# Reshaping an antibody Fv against a SiaC family protein

A site built largely from loops and strands, with exposed aromatic rings lying among charged side chains, poses an awkward chemical problem: a binder has to cover the greasy surfaces without leaving buried polar groups unpaired. An antibody Fv faced such a site on a bacterial SiaC family regulatory phosphoprotein domain-containing protein. All structures and binding outcomes here were computed predictions, and nothing was measured at the bench.

Target sequence: MESLKIEGSHGAFFVPFVDFNANSGRCELSGESYLENTSEFYDKLLEWLETYMENIKKPIYFNIKLTYFNTSSSRAILDILNLLKSYEDDGGQIRVNWYYEEDDLDMEEEIEDYIFDTDLDINKKAF

Starting Fv: VH: QVQLQESGPGLVKPSETLSLTCTVSGFPISFFPLHWVRQAPGKGLEWLGVILYDGTTYYNTPFTSRLTISVDTSKNQFSLKLSSVTAADTAVYYCARGKGLALAHWGQGTLVTVSS VL: EIVLTQSPDFQSVTPKEKVTITCRASQSVGDLLHWYQQKPDQSPKLLIKHISKLESGIPSRFSGSGSGTDFTLTINSLEAEDAATYYCQQLSNFPLTFGQGTKLEIK

Folding the sequences together gives this model.
């Protein structure tokens, strides 16, 4: 399977940068997420991850560097985290790092809410 | 702590290029949108442009032919160049960091005077 | 380009009173409307993001409301330190635009 790379695009909407590497299992999601059609964008990411989990079955190193995301993006991110958790529950190996600002208390609370909702061990990386 | 600081010449001659640098600290420069805003004496705020985390730039319409914003990640700096300046470009120039489509962190501002 | 028109341009205000500033957009900006305070010789300071969310450290006497094209910044029980110029800002579409500003002075 091929790696997935989506360059951010900007206008009235903010599309995150995506770099999912099929050879290494390193996945990056960064920038700001404010999309007109959230499901169209994030379904591509979910499809890629499902294919990797089914066909390659190697570790996934998932790095989140989103500095802002709206409510519809928040739901799509939850779907990604639940998919990662299901892979771990099925014997897959995952490592999730979420980079956030030390003083961004709202983002820190959102990450804690994701940990609670998914039961996923998310490594909070303050900067 | 997040810090932004503008630097550059306070006086620029008409028809020359105004060149400013914003030095940032307390965050990875490539994680956030980086903006320039100016304010002429006694006037309101005027957005000049932004450079995004992937290097893409958007400029305010009056400046599209004169403005260049660039980033140097190795120096934790981003810069503004405004060519062919006139007295109308006399202003306090601010750099600012974007987050959530708002500007939460600003430099202290630097006055640039365009005069012979 | 989305034009933001504030009202009033200037207001002389009395401490302890309620002050209301409006911002009207030339087209809908969704929830991407923000408010800034700028005191003399200072950088702008973000007060309210996304219509109504107070930035950390901003006193609760400040509030924001509105939707679509009509937005309001309210100062409930004005204090002397609130004398400043206030700007609304959108980034629903590029270019980023500010309102023309509303200057508040204490009587």
């Amino acid at each position: 399977m091929e790696s997935l790379k989506i360059e951010g695009s900007h206008g009235a909407f903010f599309v995150p940068f995506v770099d999912f590497n099929a050879n290494s299992g390193r996945c990056e999601l960064s920038g700001e997420s404010y999309l007109e059609n959230t499901s169209e964008f994030y379904d591509k990411l979910l499809e890629w991850l499902e294919t990797y989990m089914e066909n390659i079955k190697k570790p996934i190193y998932f790095n989140i560097k989103l500095t802002y995301f709206n409510t519809s993006s928040s739901r799509a991110i939850l779907d990604i985290l639940n998919l990662l958790k299901s892979y771990e529950d099925d014997g897959g190996q995952i490592r999730v790092n979420w980079y956030y600002e030390e003083d961004d208390l709202d983002m820190e609370e959102e990450i804690e809410d994701y940990i609670f909702d998914t039961d996923l061990d998310i490594n909070k990386k303050a900067f | 702590q997040v810090q932004l600081q503008e630097s550059g010449p306070g006086l620029v001659k008409p028809s020359e290029t105004l060149s400013l640098t914003c030095t940032v600290s307390g965050f990875p420069i490539s994680f956030f949108p980086l903006h320039w805003v100016r304010q002429a004496p006694g006037k309101g705020l005027e957005w000049l442009g932004v450079i995004l985390y992937d290097g893409t730039t958007y400029y305010n319409t009056p400046f599209t032919s004169r403005l260049t914003i660039s980033v140097d990640t190795s120096k934790n700096q981003f810069s503004l160049k405004l060519s062919s300046v006139t007295a109308a470009d006399t202003a306090v120039y601010y750099c600012a960091r974007g987050k959530g489509l708002a500007l939460a962190h600003w430099g202290q501002g630097t006055l640039v005077t365009v005069s012979s | 380009e989305i034009v933001l028109t504030q009202s009033p341009d200037f207001q002389s205000v009395t401490p302890k009173e309620k002050v209301t500033i409006t911002c009207r957009a030339s087209q809908s900006v969704g929830d991407l409307l923000h408010w800034y305070q700028q005191k003399p010789d200072q950088s702008p300071k973000l007060l309210i993001k996304h219509i109504s969310k107070l930035e950390s450290g901003i006193p609760s006497r400040f509030s924001g409301s509105g939707s679509g094209t009509d937005f309001t910044l309210t100062i409930n029980s004005l204090e002397a330190e609130d004398a400043a110029t206030y700007y609304c800002q959108q980034l629903s579409n590029f270019p980023l635009t500010f309102g023309q500003g509303t200057k508040l002075e204490i009587k």

Residues are numbered sequentially along each chain, not by an antibody scheme. In the starting model, the heavy chain reached from target His10 across to target Phe127, while the light chain lay against target Gly11, Ala12, Phe14, Tyr34 and Tyr68. Each mutant was made from, and compared with, the best design up to that point, called the template.

## Heavy F31W

Heavy Phe31, in CDR-H1, rested against target Lys65 and Phe127. When it was swapped for tryptophan, predicted affinity increased, and the mutant became the template. The indole kept both neighbours and also reached target Tyr99, so the gain probably came from a broader ring covering more of this strand surface.

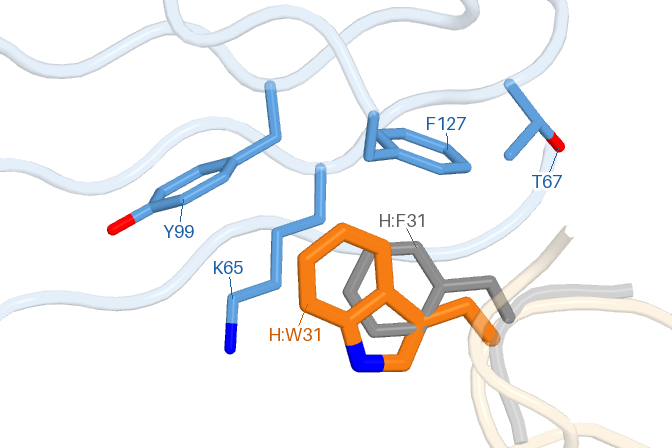
Heavy F31W, with the old side chain in gray, the new one in orange, and target Lys65, Thr67, Tyr99 and Phe127 in blue. Throughout, dashed lines are the polar contacts of just the one model drawn; some don't hold up in repeat predictions, and the text doesn't count them.

## Heavy F32S

Next door, serine replaced heavy Phe32, whose ring lay against target Thr67, Glu101 and Phe127. The swap was predicted to weaken binding severely, and phenylalanine stayed. The mutant could not be placed reliably on the target, leaving no new contacts to read. Presumably a small hydroxyl side chain could not fill the space vacated by the ring.

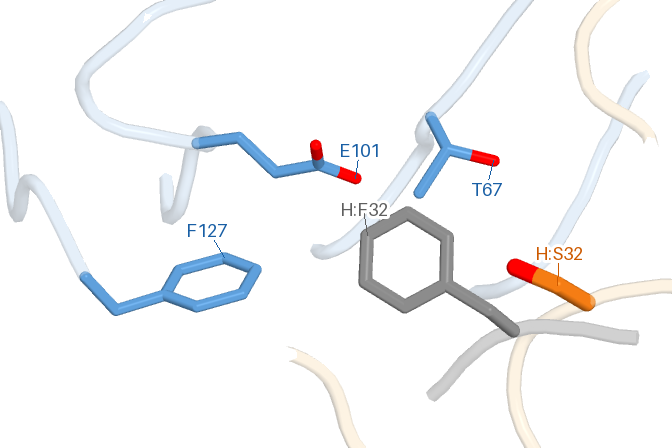
Heavy F32S beside target Thr67, Glu101 and Phe127.

## Heavy W31E

Glutamate was put in place of heavy Trp31, which spanned target Lys65, Tyr99 and Phe127. Predicted affinity decreased sharply, so the template kept its tryptophan. No dependable binding geometry emerged. A carboxylate could in principle pair with the lysine, but it was probably a poor partner for the two aromatic rings.

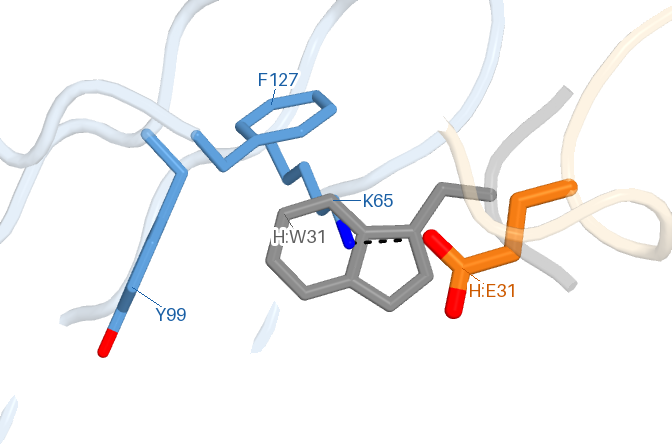
Heavy W31E with target Lys65, Tyr99 and Phe127.

## Heavy Y58F

In the template, heavy Tyr58 of CDR-H2 only grazed target His10. Removing its hydroxyl with a swap to phenylalanine left predicted affinity about the same, and the change was not adopted. The new ring brushed target Ser9 and Gly11, while light Phe94 lost its contact with target Gly11. The hydroxyl seemed to contribute little in this background.

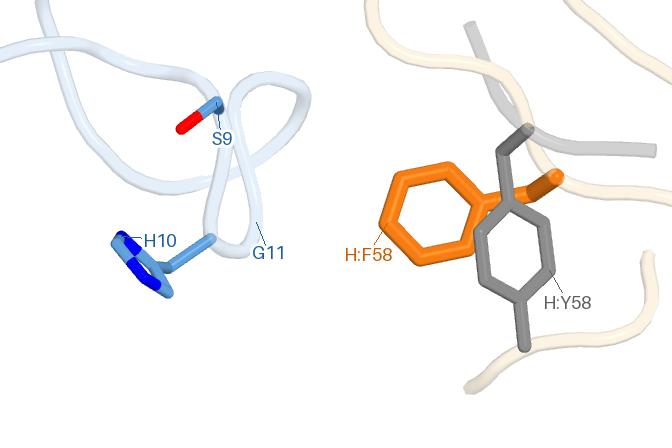
Heavy Y58F near target Ser9, His10 and Gly11.

## Heavy R97S

Heavy Arg97, at the base of CDR-H3, formed a salt bridge with target Glu101. Serine in its place was predicted to diminish binding greatly, and arginine was retained. The modelled complex was too uncertain to interpret, but serine has neither the charge nor the reach of arginine, making loss of the ion pair a likely cause.

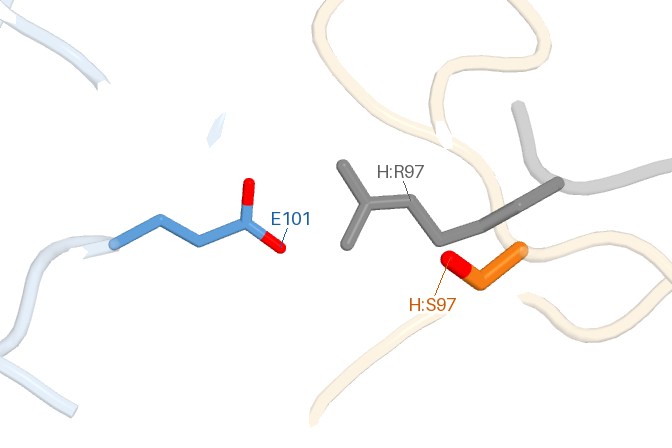
Heavy R97S and target Glu101.

## Heavy W31T

This mutant put threonine, small and branched, where heavy Trp31 contacted target Lys65, Tyr99 and Phe127. The result was a large decrease in predicted affinity, and the template stood. The Fv had no trustworthy placement. Since threonine is uncharged, the result suggested that lost nonpolar surface could be costly here even without an added charge.

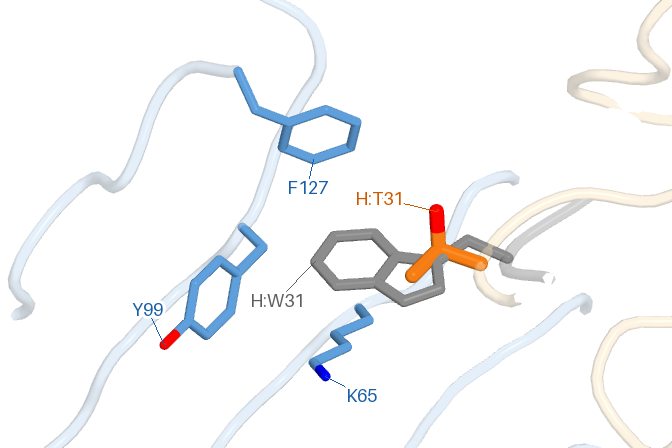
Heavy W31T alongside target Lys65, Tyr99 and Phe127.

## Light N93I

Light Asn93, in CDR-L3, sat against target Ala12 and was exchanged for isoleucine. Predicted binding was essentially unchanged, so asparagine remained. Isoleucine made no consistent contact with the target, implying that the original contact was worth little and that the added hydrocarbon found nothing to cover.

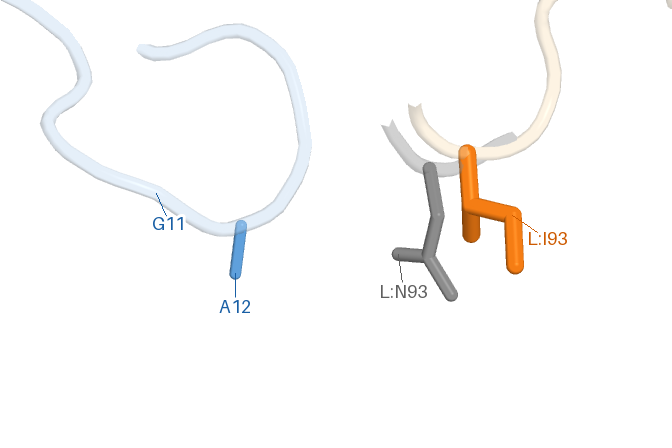
Light N93I near target Gly11 and Ala12.

## Heavy W31I

Isoleucine, hydrophobic but not aromatic, took the place of heavy Trp31 over target Lys65, Tyr99 and Phe127. This swap was predicted to weaken binding and was set aside. Of the three partners, only target Phe127 remained in contact. The loss was milder than with glutamate or threonine, suggesting that hydrophobicity helped but that spanning the patch took a broad ring.

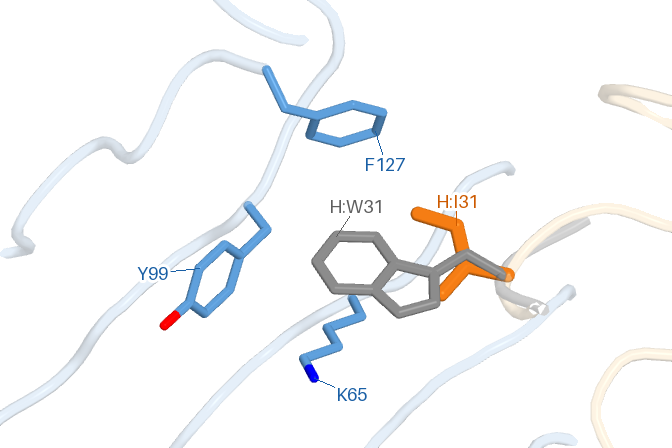
Heavy W31I with target Lys65, Tyr99 and Phe127.

## Heavy D54E

Heavy Asp54 of CDR-H2, hydrogen-bonded to the backbone of target Gly8, was lengthened to glutamate. Predicted affinity held roughly steady, and the template kept aspartate. The glutamate instead lay against target His10 and hydrogen-bonded to it, apparently trading one interaction for another of similar value.

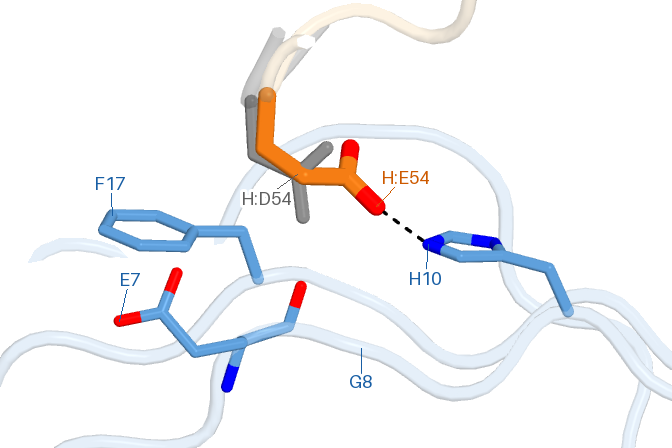
Heavy D54E among target Glu7, Gly8, His10 and Phe17.

## Heavy F27Y

Heavy Phe27 in CDR-H1 made only glancing contact with target Phe127, and tyrosine added a hydroxyl to its ring. Predicted affinity decreased steeply, so phenylalanine stayed. No reliable complex was obtained, and the slight original contact did not explain so large an effect. This residue often tucks into the antibody to support CDR-H1, so the hydroxyl may have disturbed the loop.

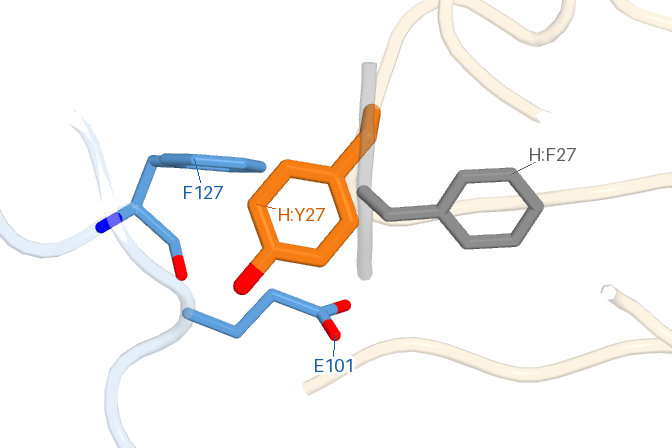
Heavy F27Y near target Glu101 and Phe127.

## Heavy L101G

A swap to glycine removed the side chain of heavy Leu101, in CDR-H3, which leaned on target Phe14 and Tyr34. The change was predicted to boost binding and was carried forward. Glycine merely skimmed target Phe14, and light Leu91 lost contact with that ring too, but light Asp31 gained a hydrogen bond to target Tyr34. Less bulk or a freer backbone may have let the light chain settle more favorably.

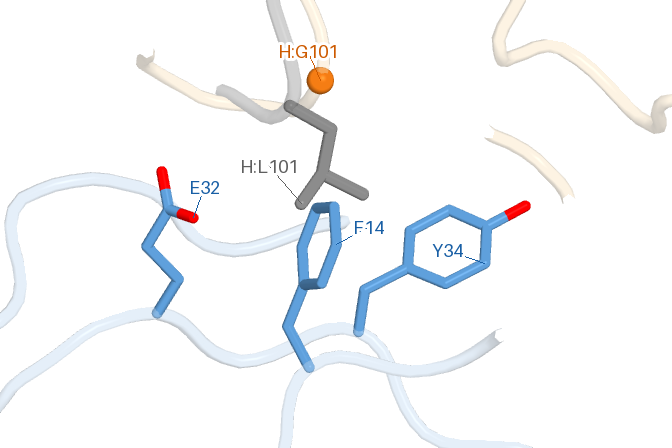
Heavy L101G with target Phe14, Glu32 and Tyr34.

## Light F94Y

Light Phe94 of CDR-L3 lay along target His10 and Gly11. With tyrosine there, predicted affinity increased, and this mutant took over as template. The ring kept both contacts and added a hydrogen bond to target His10, the likeliest source of the gain. Elsewhere, heavy Lys99 came against target Thr67, and light Asn93 parted from target Ala12.

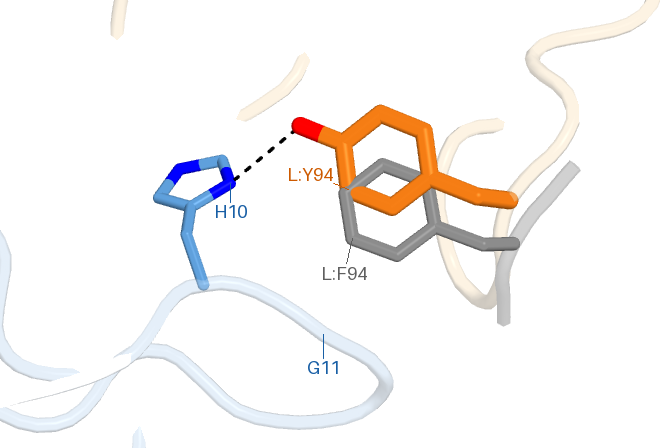
Light F94Y beside target His10 and Gly11.

## Heavy P28M

Heavy Pro28, which met target Phe127 from CDR-H1, was replaced by flexible methionine. The swap was predicted to diminish binding, and proline was kept. Methionine found no lasting partner on the target, and heavy Phe32 also lost its contact with target Phe127. Proline therefore probably both touched that ring and held the loop in shape around it.

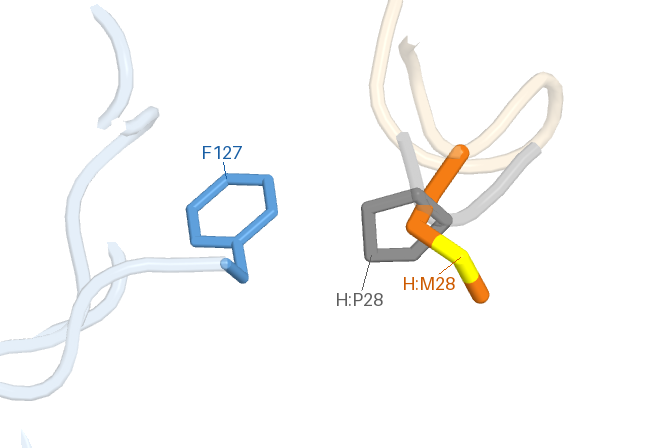
Heavy P28M and target Phe127.

## Light S92I

Light Ser92 in CDR-L3 was just within reach of target Gly11 and Ala12. On swapping it for isoleucine, predicted affinity decreased, leaving the template as it was. Both the isoleucine and light Asp31 now pressed against target Tyr34, but heavy Tyr58 lost the hydrogen bond it made in this template to the backbone of target His10. The extra bulk may have shifted the Fv at a cost greater than the new packing repaid.

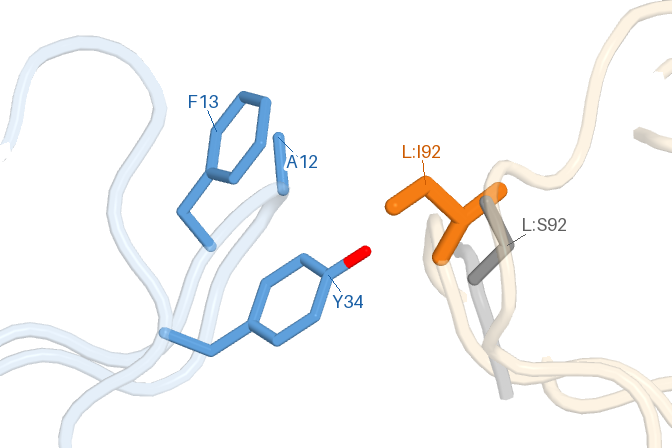
Light S92I with target Ala12, Phe13 and Tyr34.

## Light G30R

Arginine was introduced at light Gly30, a CDR-L1 residue in marginal contact with target Tyr34. It was predicted to strengthen binding and joined the template. The arginine hydrogen-bonded to the backbone of target Ala12 and lay against target Phe13, while light Asp31 gained packing against target Tyr34. A long side chain with a polar tip plausibly suited a loop offering both exposed backbone and an aromatic ring.

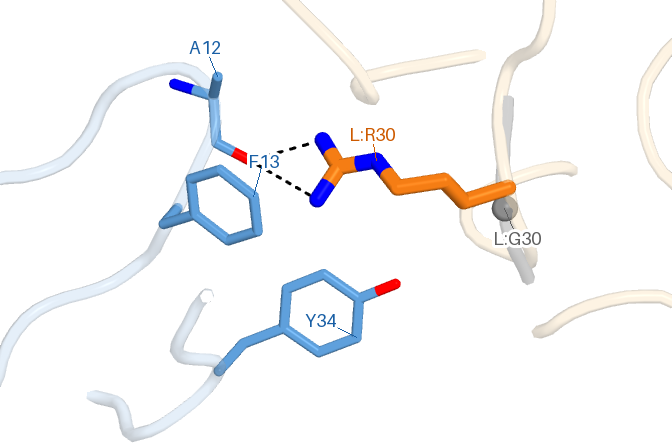
Light G30R alongside target Ala12, Phe13 and Tyr34.

## Heavy G101L

Leucine was returned to the position of heavy Gly101, which scarcely reached target Phe14. Predicted affinity decreased greatly, and glycine stayed. The leucine contacted target Phe14 and made a backbone hydrogen bond to target Glu32, and heavy Tyr58 gained packing against target His10. However, heavy Lys99 lost contact with target Thr67, as did light Leu32 with target Phe14. Bulk here again seemed to hinder the seating of neighbouring residues, although the contacts alone did not account for the size of the loss.

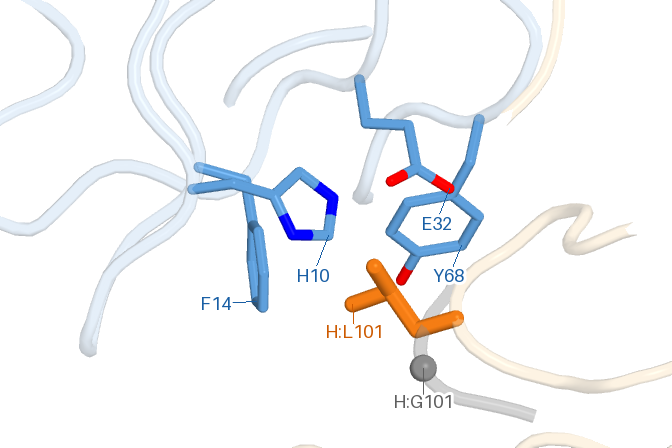
Heavy G101L among target His10, Phe14, Glu32 and Tyr68.

## The design with heavy F31W and L101G, light G30R and F94Y

The best design carried these four swaps. Its predicted affinity was far higher than that of the starting Fv, and its interface was modelled with confidence.

Final Fv: VH: QVQLQESGPGLVKPSETLSLTCTVSGFPISWFPLHWVRQAPGKGLEWLGVILYDGTTYYNTPFTSRLTISVDTSKNQFSLKLSSVTAADTAVYYCARGKGGALAHWGQGTLVTVSS VL: EIVLTQSPDFQSVTPKEKVTITCRASQSVRDLLHWYQQKPDQSPKLLIKHISKLESGIPSRFSGSGSGTDFTLTINSLEAEDAATYYCQQLSNYPLTFGQGTKLEIK

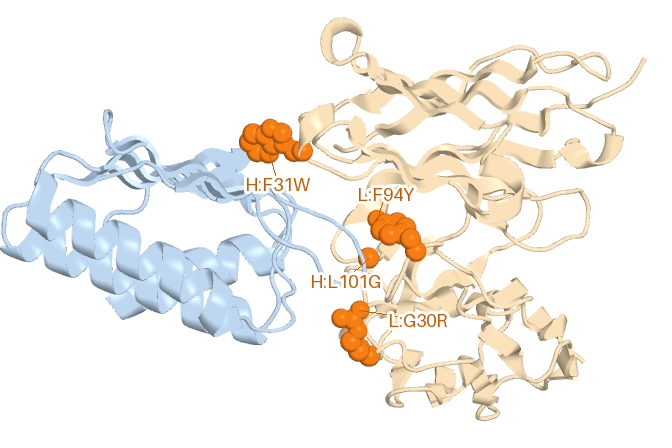
The whole final complex, with the target in pale blue, the Fv in pale orange, and the side chains that differ from the start as orange spheres.

## What this target wants from a binder

On the strands, the predictions favored broad aromatic side chains: heavy Trp31 across target Lys65, Tyr99 and Phe127, with heavy Phe32 and the rigid heavy Pro28 alongside. They also favored positive charge opposite target Glu101, supplied by heavy Arg97. Heavy Lys99 paired with target Glu101 and Asp104, and light Lys53 with target Asp106, though neither lysine was varied.

Along the target loop from His10 to Phe14, the favored side chains combined packing with hydrogen bonding, as light Tyr94 and Arg30 did. Glycine was preferred to leucine at heavy position 101, despite touching the target less. Heavy positions 54 and 58 and light position 93 were indifferent to the one swap tried at each.

The predictions argued against small or acidic residues at heavy position 31, serine at heavy 32 or 97, a ring hydroxyl at heavy 27, methionine at heavy 28, and aliphatic bulk at heavy 101 or light 92, even where that bulk made new contacts.